Engineer: What is the target?

Analyst: It is a class IV adenylate cyclase from Thermoprotei, possibly a single domain of the protein. The structures and binding changes discussed here are computational predictions, with no laboratory measurement behind them.

Engineer: The target sequence is: MKEVEVKARASLEDVRRKLTKLGARRIRVEVQEDLYFSHPCRDFAESDEALRLRVVGGEVELTYKGPREPGRVKSRVEVTVRLDDLERALAILSYLGFKELATVKKLREVYVLNDVEVCLDRVEGLGEFVEVESRGASSRELVELLEELGAGELVAETYLELVLRRSSTPPNS

The starting design, a 70-residue minibinder, is: GPKYEPIATFPFKTKDGNTIYFILFEDVNNPNPATWFALVFIEYPDGTKTEEKKLSFEQFFKEAFKAQMQ

In silico complex, binder last:
């Protein structure tokens, strides 16, 4: 299944104000802890794939993400299944040779505006972002919405890529 | 002035059978989450509860992940 999504840096304070003016509805607030894994025989960075276990509200989700399509708007296959046991899921992946690569922790507010989900993310160590996604809207429409919300720079990188880049670059004094 | 409303409740079940509850509050008059706070308490299997403790938003952001993953 393919979804179109666009991410941008943003002041979540400002975006919330604009969402309220547009009549968007906040439908949930989630504490998401995402564990990303490396594959034992494929280089996911080279193939542009990802495997993630997400812990949210005591639930566990396993997601496969396929290669991104070209352009500034991310479009990729995502397949998700819910699991009922994190420790057993971790054990299965470990026996198959998958290794934990990184963790992404965020507080996510999910708004709905017409048929678009607008996610306001505060990501530990990375700052504030807005993501818009839809199955029905074009990439152009999603970028226009971000501009209307007052979002800043479009971000082509995934949170995983941002986390990995940050951990591989020591600070200069 | 500030007008606080609860926006989410996060129940996290512990391995000991307790439940840690966080209730996140926003200031509906101020969209800046730095002004937000959470109340936290533990509920035991017999239904008794600890006294609520107030956390700043930053403390909530750190503590909620720890509670979720235990």
């Amino acid at each position: 299944m393919k979804e179109v999504e666009v991410k941008a840096r943003a002041s979540l304070e400002d975006v919330r104000r604009k969402l309220t003016k547009l009549g968007a509805r906040r439908i949930r607030v989630e504490v998401q802890e995402d564990l990303y894994f490396s594959h034992p025989c494929r280089d996911f960075a080279e193939s542009d794939e990802a495997l993630r276990l997400r812990v949210v509200g005591g639930e566990v989700e396993l997601t496969y993400k396929g290669p991104r399509e070209p352009g500034r708007v991310k479009s990729r296959v995502e397949v998700t299944v819910r699991l009922d046991d994190l420790e057993r899921a971790l054990a299965i992946l470990s026996y198959l040779g998958f290794k934990e690569l990184a963790t992404v922790k965020k507080l996510r507010e999910v708004y709905v505006l017409n048929d678009v989900e607008v996610c306001l993310d505060r990501v530990e160590g990375l700052g504030e972002f807005v993501e818009v996604e839809s199955r029905g809207a074009s990439s152009r429409e999603l970028v226009e919405l971000l501009e209307e919300l007052g979002a800043g720079e479009l971000v082509a990188e995934t949170y995983l890529e941002l986390v990995l880049r940050r951990s591989s670059t020591p600070p200069n004094s | 002035g500030p007008k606080y409303e609860p926006i989410a409740t996060f129940p996290f079940k512990t391995k000991d059978g307790n439940t840690i509850y966080f209730i996140l509050f926003e200031d509906v008059n101020n969209p800046n989450p730095a002004t937000w706070f959470a109340l936290v308490f533990i509920e035991y299997p017999d239904g008794t509860k600890t006294e609520e403790k107030k956390l700043s938003f930053e403390q909530f952001f750190k503590e909620a992940f720890k509670a979720q993953m235990q």

Where does it sit?

Analyst: Mostly against the target's strands. The binder's helix covers V31, V55 and L107, while its first strand lies against V29 to V31. A binder loop reaches the target helix bearing E13 and R16. The site mixes hydrophobic patches with charged residues such as R26, E33, E109 and R122.

Engineer: What does F65→H do in the binder's helix?

Analyst: It is predicted to boost binding. Phenylalanine rests against the target's V31, E33, K105 and K106. Histidine occupies much the same place but adds hydrogen bonds to E33 and the K106 backbone. These largely polar surroundings probably suit a smaller, polar side chain. This variant becomes the parent.

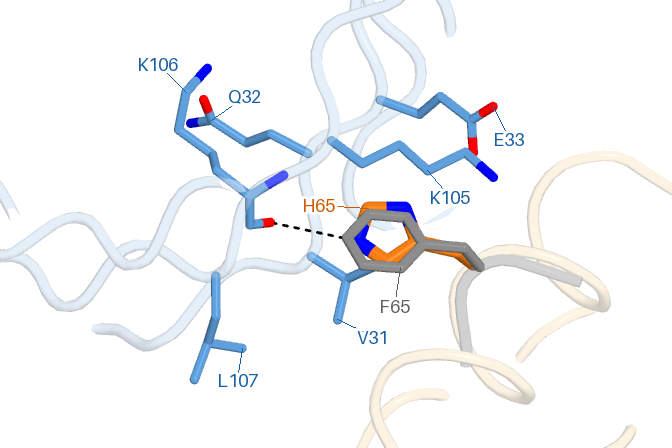
F65→H beside target V31, E33, K105 and K106, with the old side chain gray, the new one orange and target residues blue. Each close-up shows one of several predicted models, with close polar atoms joined by dashes; the text counts only contacts that most of the models share.

Engineer: What about A34→D, in a binder loop?

Analyst: The predicted effect is neutral. Alanine has no lasting contact, while aspartate forms a salt bridge with the target's R122. The cost of taking the charges out of water may offset their attraction. The parent keeps alanine.

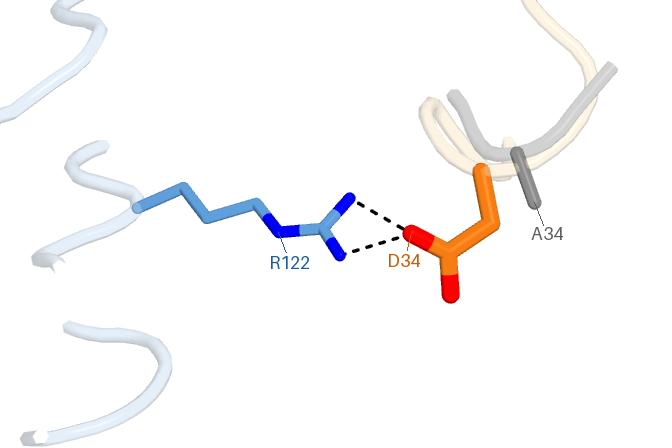
A34→D near target R122.

Engineer: And Q68→I, in the helix?

Analyst: The predicted effect is strongly negative. Glutamine hydrogen-bonds to the target backbone at V31, V55 and G57. Isoleucine touches V31, E33 and V55, but its hydrocarbon side chain cannot make those bonds, which likely explains the loss. Glutamine stays.

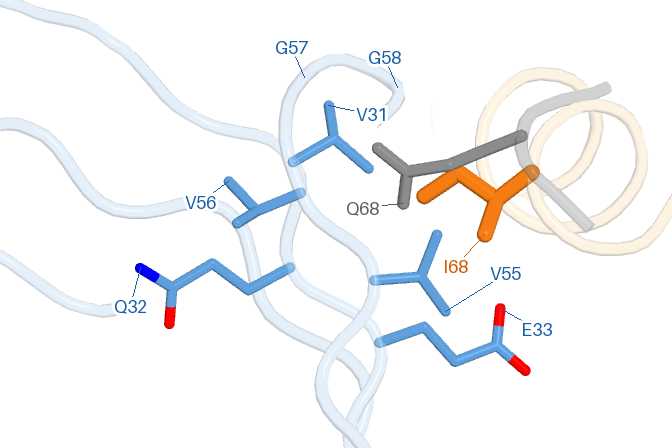
Q68→I among target V31, E33, V55 and G57.

Engineer: How does the loop substitution P31→A fare?

Analyst: Predicted binding is essentially unchanged, so proline remains. Both residues lie against the target's E13 and R16, and both hydrogen-bond to R16 through their own backbone. The proline ring appears dispensable.

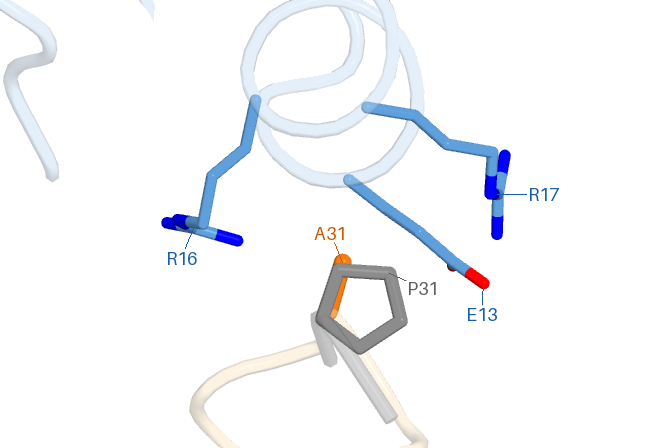
P31→A beside target E13, R16 and R17.

Engineer: What happens with E52→K, in another loop?

Analyst: This is predicted to diminish binding and is not kept. Neither side chain has a steady contact with the target, so the contacts do not explain the result.

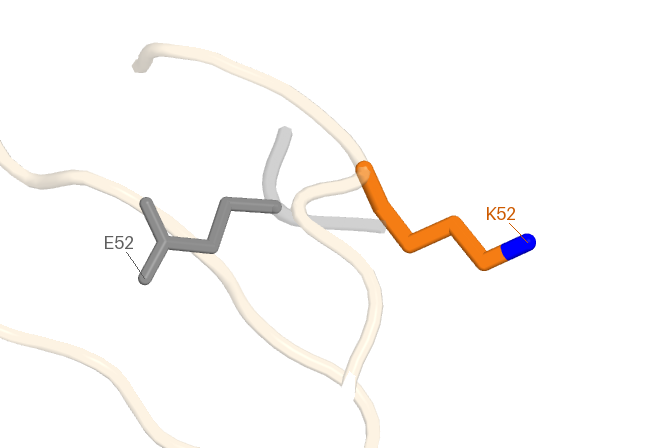
E52→K, with no target residue close enough to show.

Engineer: And E26→Q, on the binder's second strand?

Analyst: Here the predicted effect is negative. Glutamate forms a salt bridge with the target's R26, whereas glutamine, similar in size but uncharged, holds no contact. The binder's H65 also loses its bond to the K106 backbone. Charge seems to matter here, and glutamate stays.

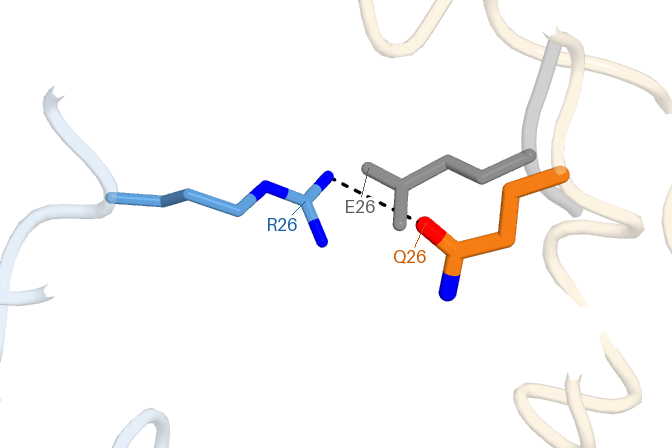
E26→Q near target R26.

Engineer: What does P31→E do?

Analyst: It makes no appreciable difference to predicted binding. Glutamate preserves the contacts with target E13 and R16, including the backbone hydrogen bond, and also touches R17. As with alanine, side-chain identity seems to matter little, and the parent is unchanged.

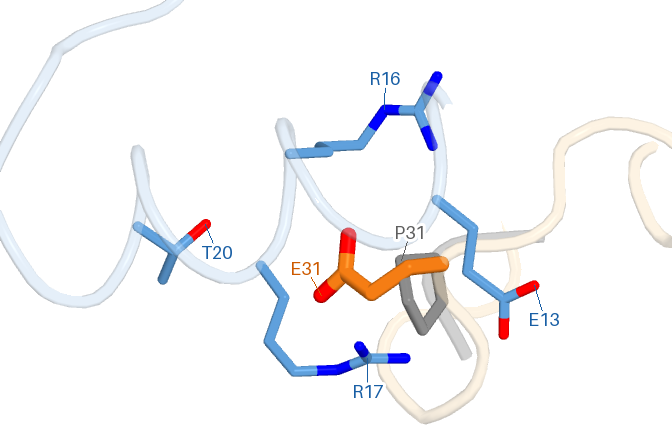
P31→E beside target E13, R16 and R17.

Engineer: How does H65→T compare?

Analyst: The predicted effect is negligible. Threonine touches the target's E33 and K105 but lacks histidine's hydrogen bonds. Other contacts shift, with binder P33 gaining a backbone bond to target R122 and binder A64 leaving target V31. Those shifts may compensate, or being smaller and more polar than phenylalanine may be enough. Histidine is retained.

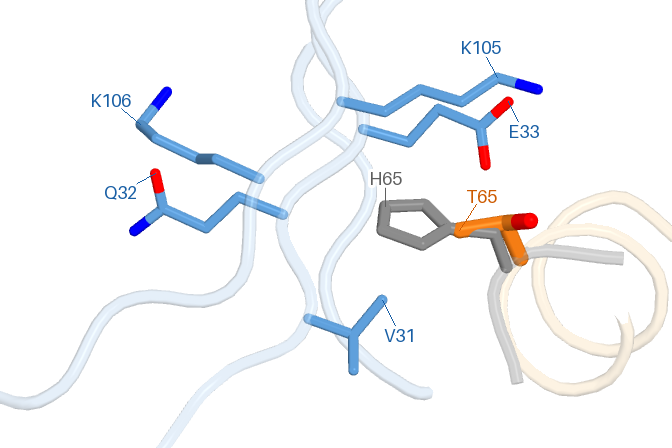
H65→T near target V31, E33, K105 and K106.

Engineer: What about W36→Q, in the loop?

Analyst: The predicted effect is positive. Tryptophan leans on the target's R16. Glutamine instead hydrogen-bonds to E109 and R122, and an amide, which can both donate and accept, plausibly suits that oppositely charged pair. The binder's E26 also gains a salt bridge to R16, and its P33 gains contact with E13 and a backbone bond to R122. This is the new parent, carrying H65 and Q36.

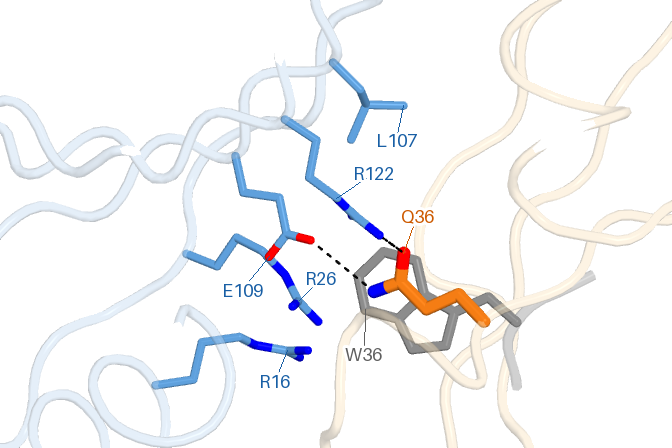
W36→Q among target R16, R26, E109 and R122.

Engineer: What comes of Q68→E?

Analyst: It is predicted to diminish binding sharply and is dropped. The variant has no reliable modelled placement, so its contacts are unknown. Glutamate has nearly glutamine's shape but is charged and cannot donate hydrogen bonds, probably a poor match for the target backbone at V31, V55 and G57.

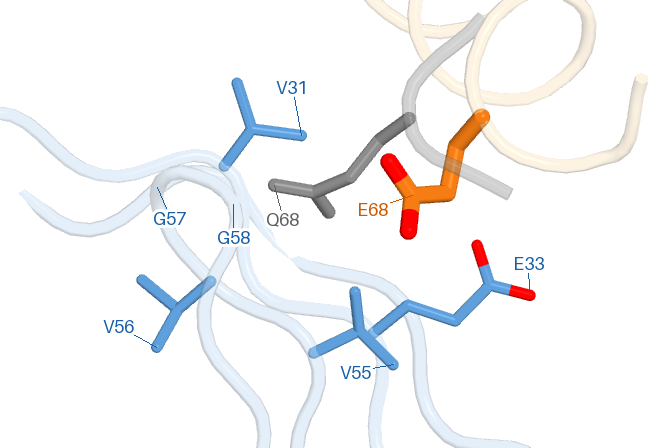
Q68→E, laid onto the parent's pose, near target V31, V55 and G57.

Engineer: And S56→T, on the binder's fourth strand?

Analyst: Predicted binding stays about level. Neither residue engages the target consistently, so the added methyl group has little to act on. Serine stays.

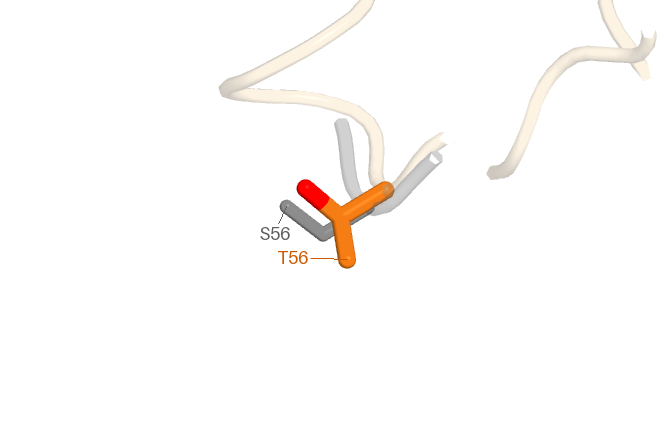
S56→T, with no target residue near enough to draw.

Engineer: How does Q68→F fare?

Analyst: The predicted effect is severely negative, and the complex cannot be modelled with confidence. Phenylalanine is bulky and, like isoleucine, has no polar group for the target backbone. Together with glutamate, these results suggest a need for the neutral amide, which the parent keeps.

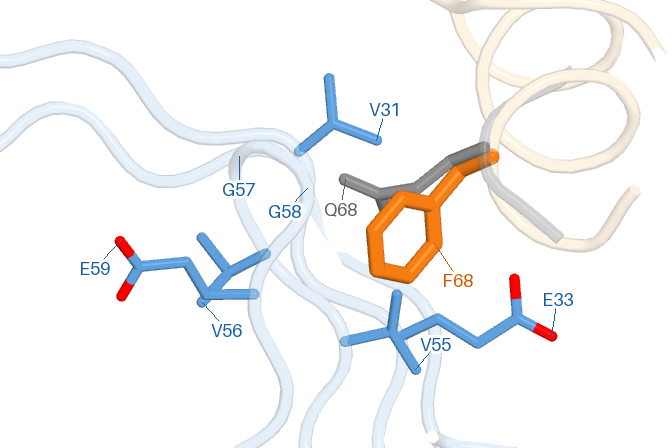
Q68→F, laid onto the parent's pose, near target V31, V55 and G57.

Engineer: What about E26→D?

Analyst: Binding is predicted to diminish. In this parent, glutamate forms salt bridges with the target's R16 and R26. Aspartate, a carbon shorter, only grazes R16, and the binder's P31 loses its backbone bond to that arginine. The position seems to need reach as well as charge, so glutamate remains.

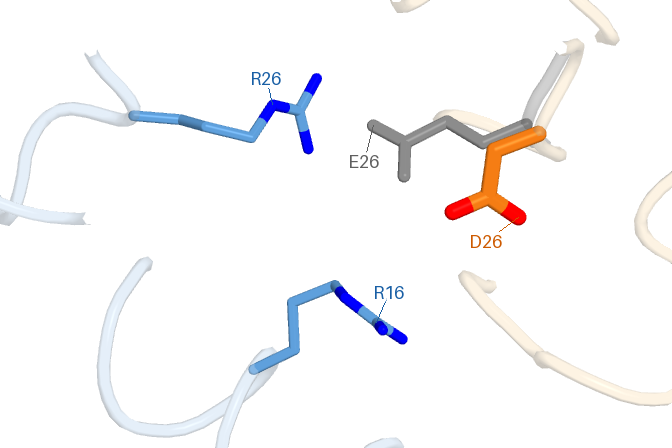
E26→D near target R16 and R26.

Engineer: What does N30→D do in the loop?

Analyst: The substitution is predicted to boost binding. Asparagine only brushes the target's E13, and aspartate puts a negative charge near that same glutamate, which would ordinarily repel it. The contacts therefore do not account for the gain. D30 joins H65 and Q36 in the parent.

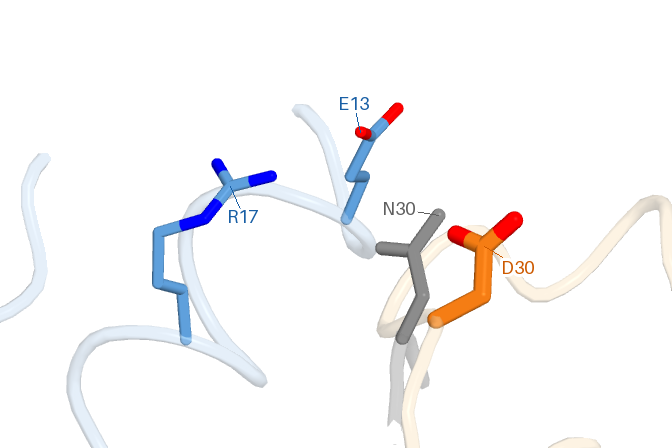
N30→D near target E13 and R17.

Engineer: And K15→R, in a different loop?

Analyst: The predicted effect is neutral. Lysine and arginine each form a salt bridge with the target's E87, so either positive side chain appears to serve. Lysine is kept.

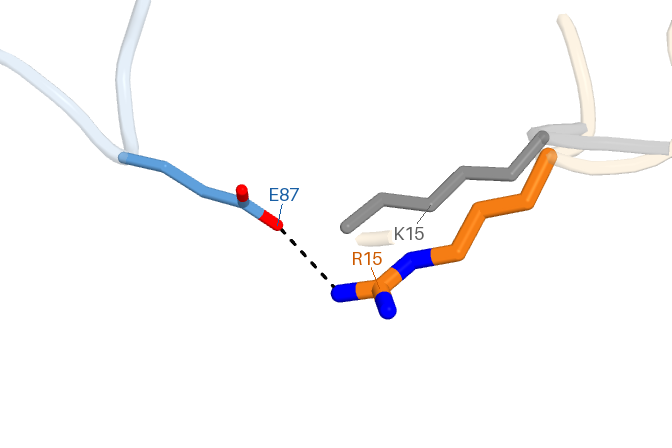
K15→R beside target E87.

Engineer: What happens with Q36→R?

Analyst: It is predicted to diminish binding greatly. Arginine trades glutamine's hydrogen bonds to target E109 and R122 for a salt bridge with E109, but brings positive charge close to target R16 and R26. The binder's E26 loses its bridge to R16, and its P33 loses the backbone bond to R122, although its E58 gains a bridge there. Repulsion and crowding probably outweigh the new pairings. Glutamine stays.

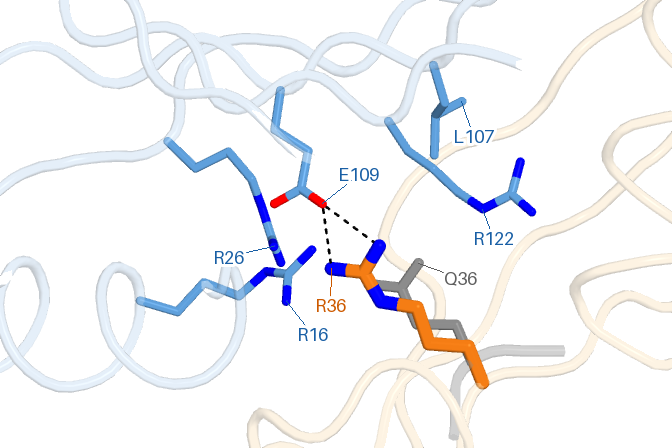
Q36→R among target R16, R26, E109 and R122.

Engineer: Which design is best overall?

Analyst: The one carrying N30→D/W36→Q/F65→H. It has a confidently modelled interface and is predicted to bind far better than the start.

Its sequence is: GPKYEPIATFPFKTKDGNTIYFILFEDVNDPNPATQFALVFIEYPDGTKTEEKKLSFEQFFKEAHKAQMQ

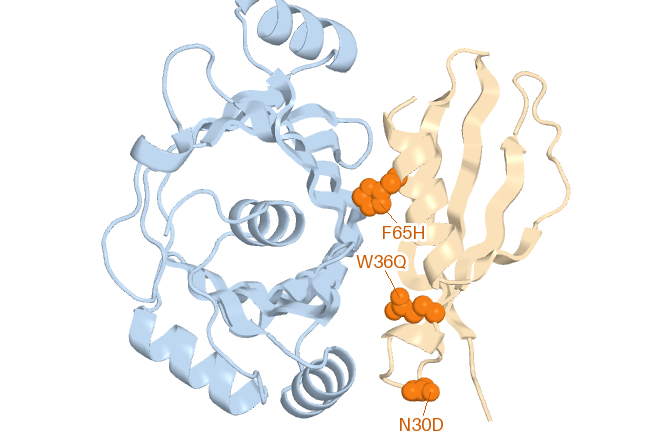
The final complex, with the target pale blue, the binder pale orange and the side chains that differ from the start as orange spheres.

Engineer: What does this target want from a binder?

Analyst: The predictions favor glutamine at binder position 68, bonding to the backbone of target V31, V55 and G57, and another at 36, between target E109 and R122. They favor glutamate at 26 to reach the target's R16 and R26, and histidine or threonine over phenylalanine at 65. Aspartate is preferred at 30 and glutamate over lysine at 52, both for unclear reasons.

The binder's F10, F57, F60, F61 and M69 supply hydrophobic contact around target V29, V31, V55 and L107, though none is varied here. Binder positions 15, 31, 34 and 56 tolerate the substitutions tried. The predictions argue against hydrophobic or acidic replacements at 68, a shorter or uncharged residue at 26, and bulk or positive charge at 36, among the target's arginines.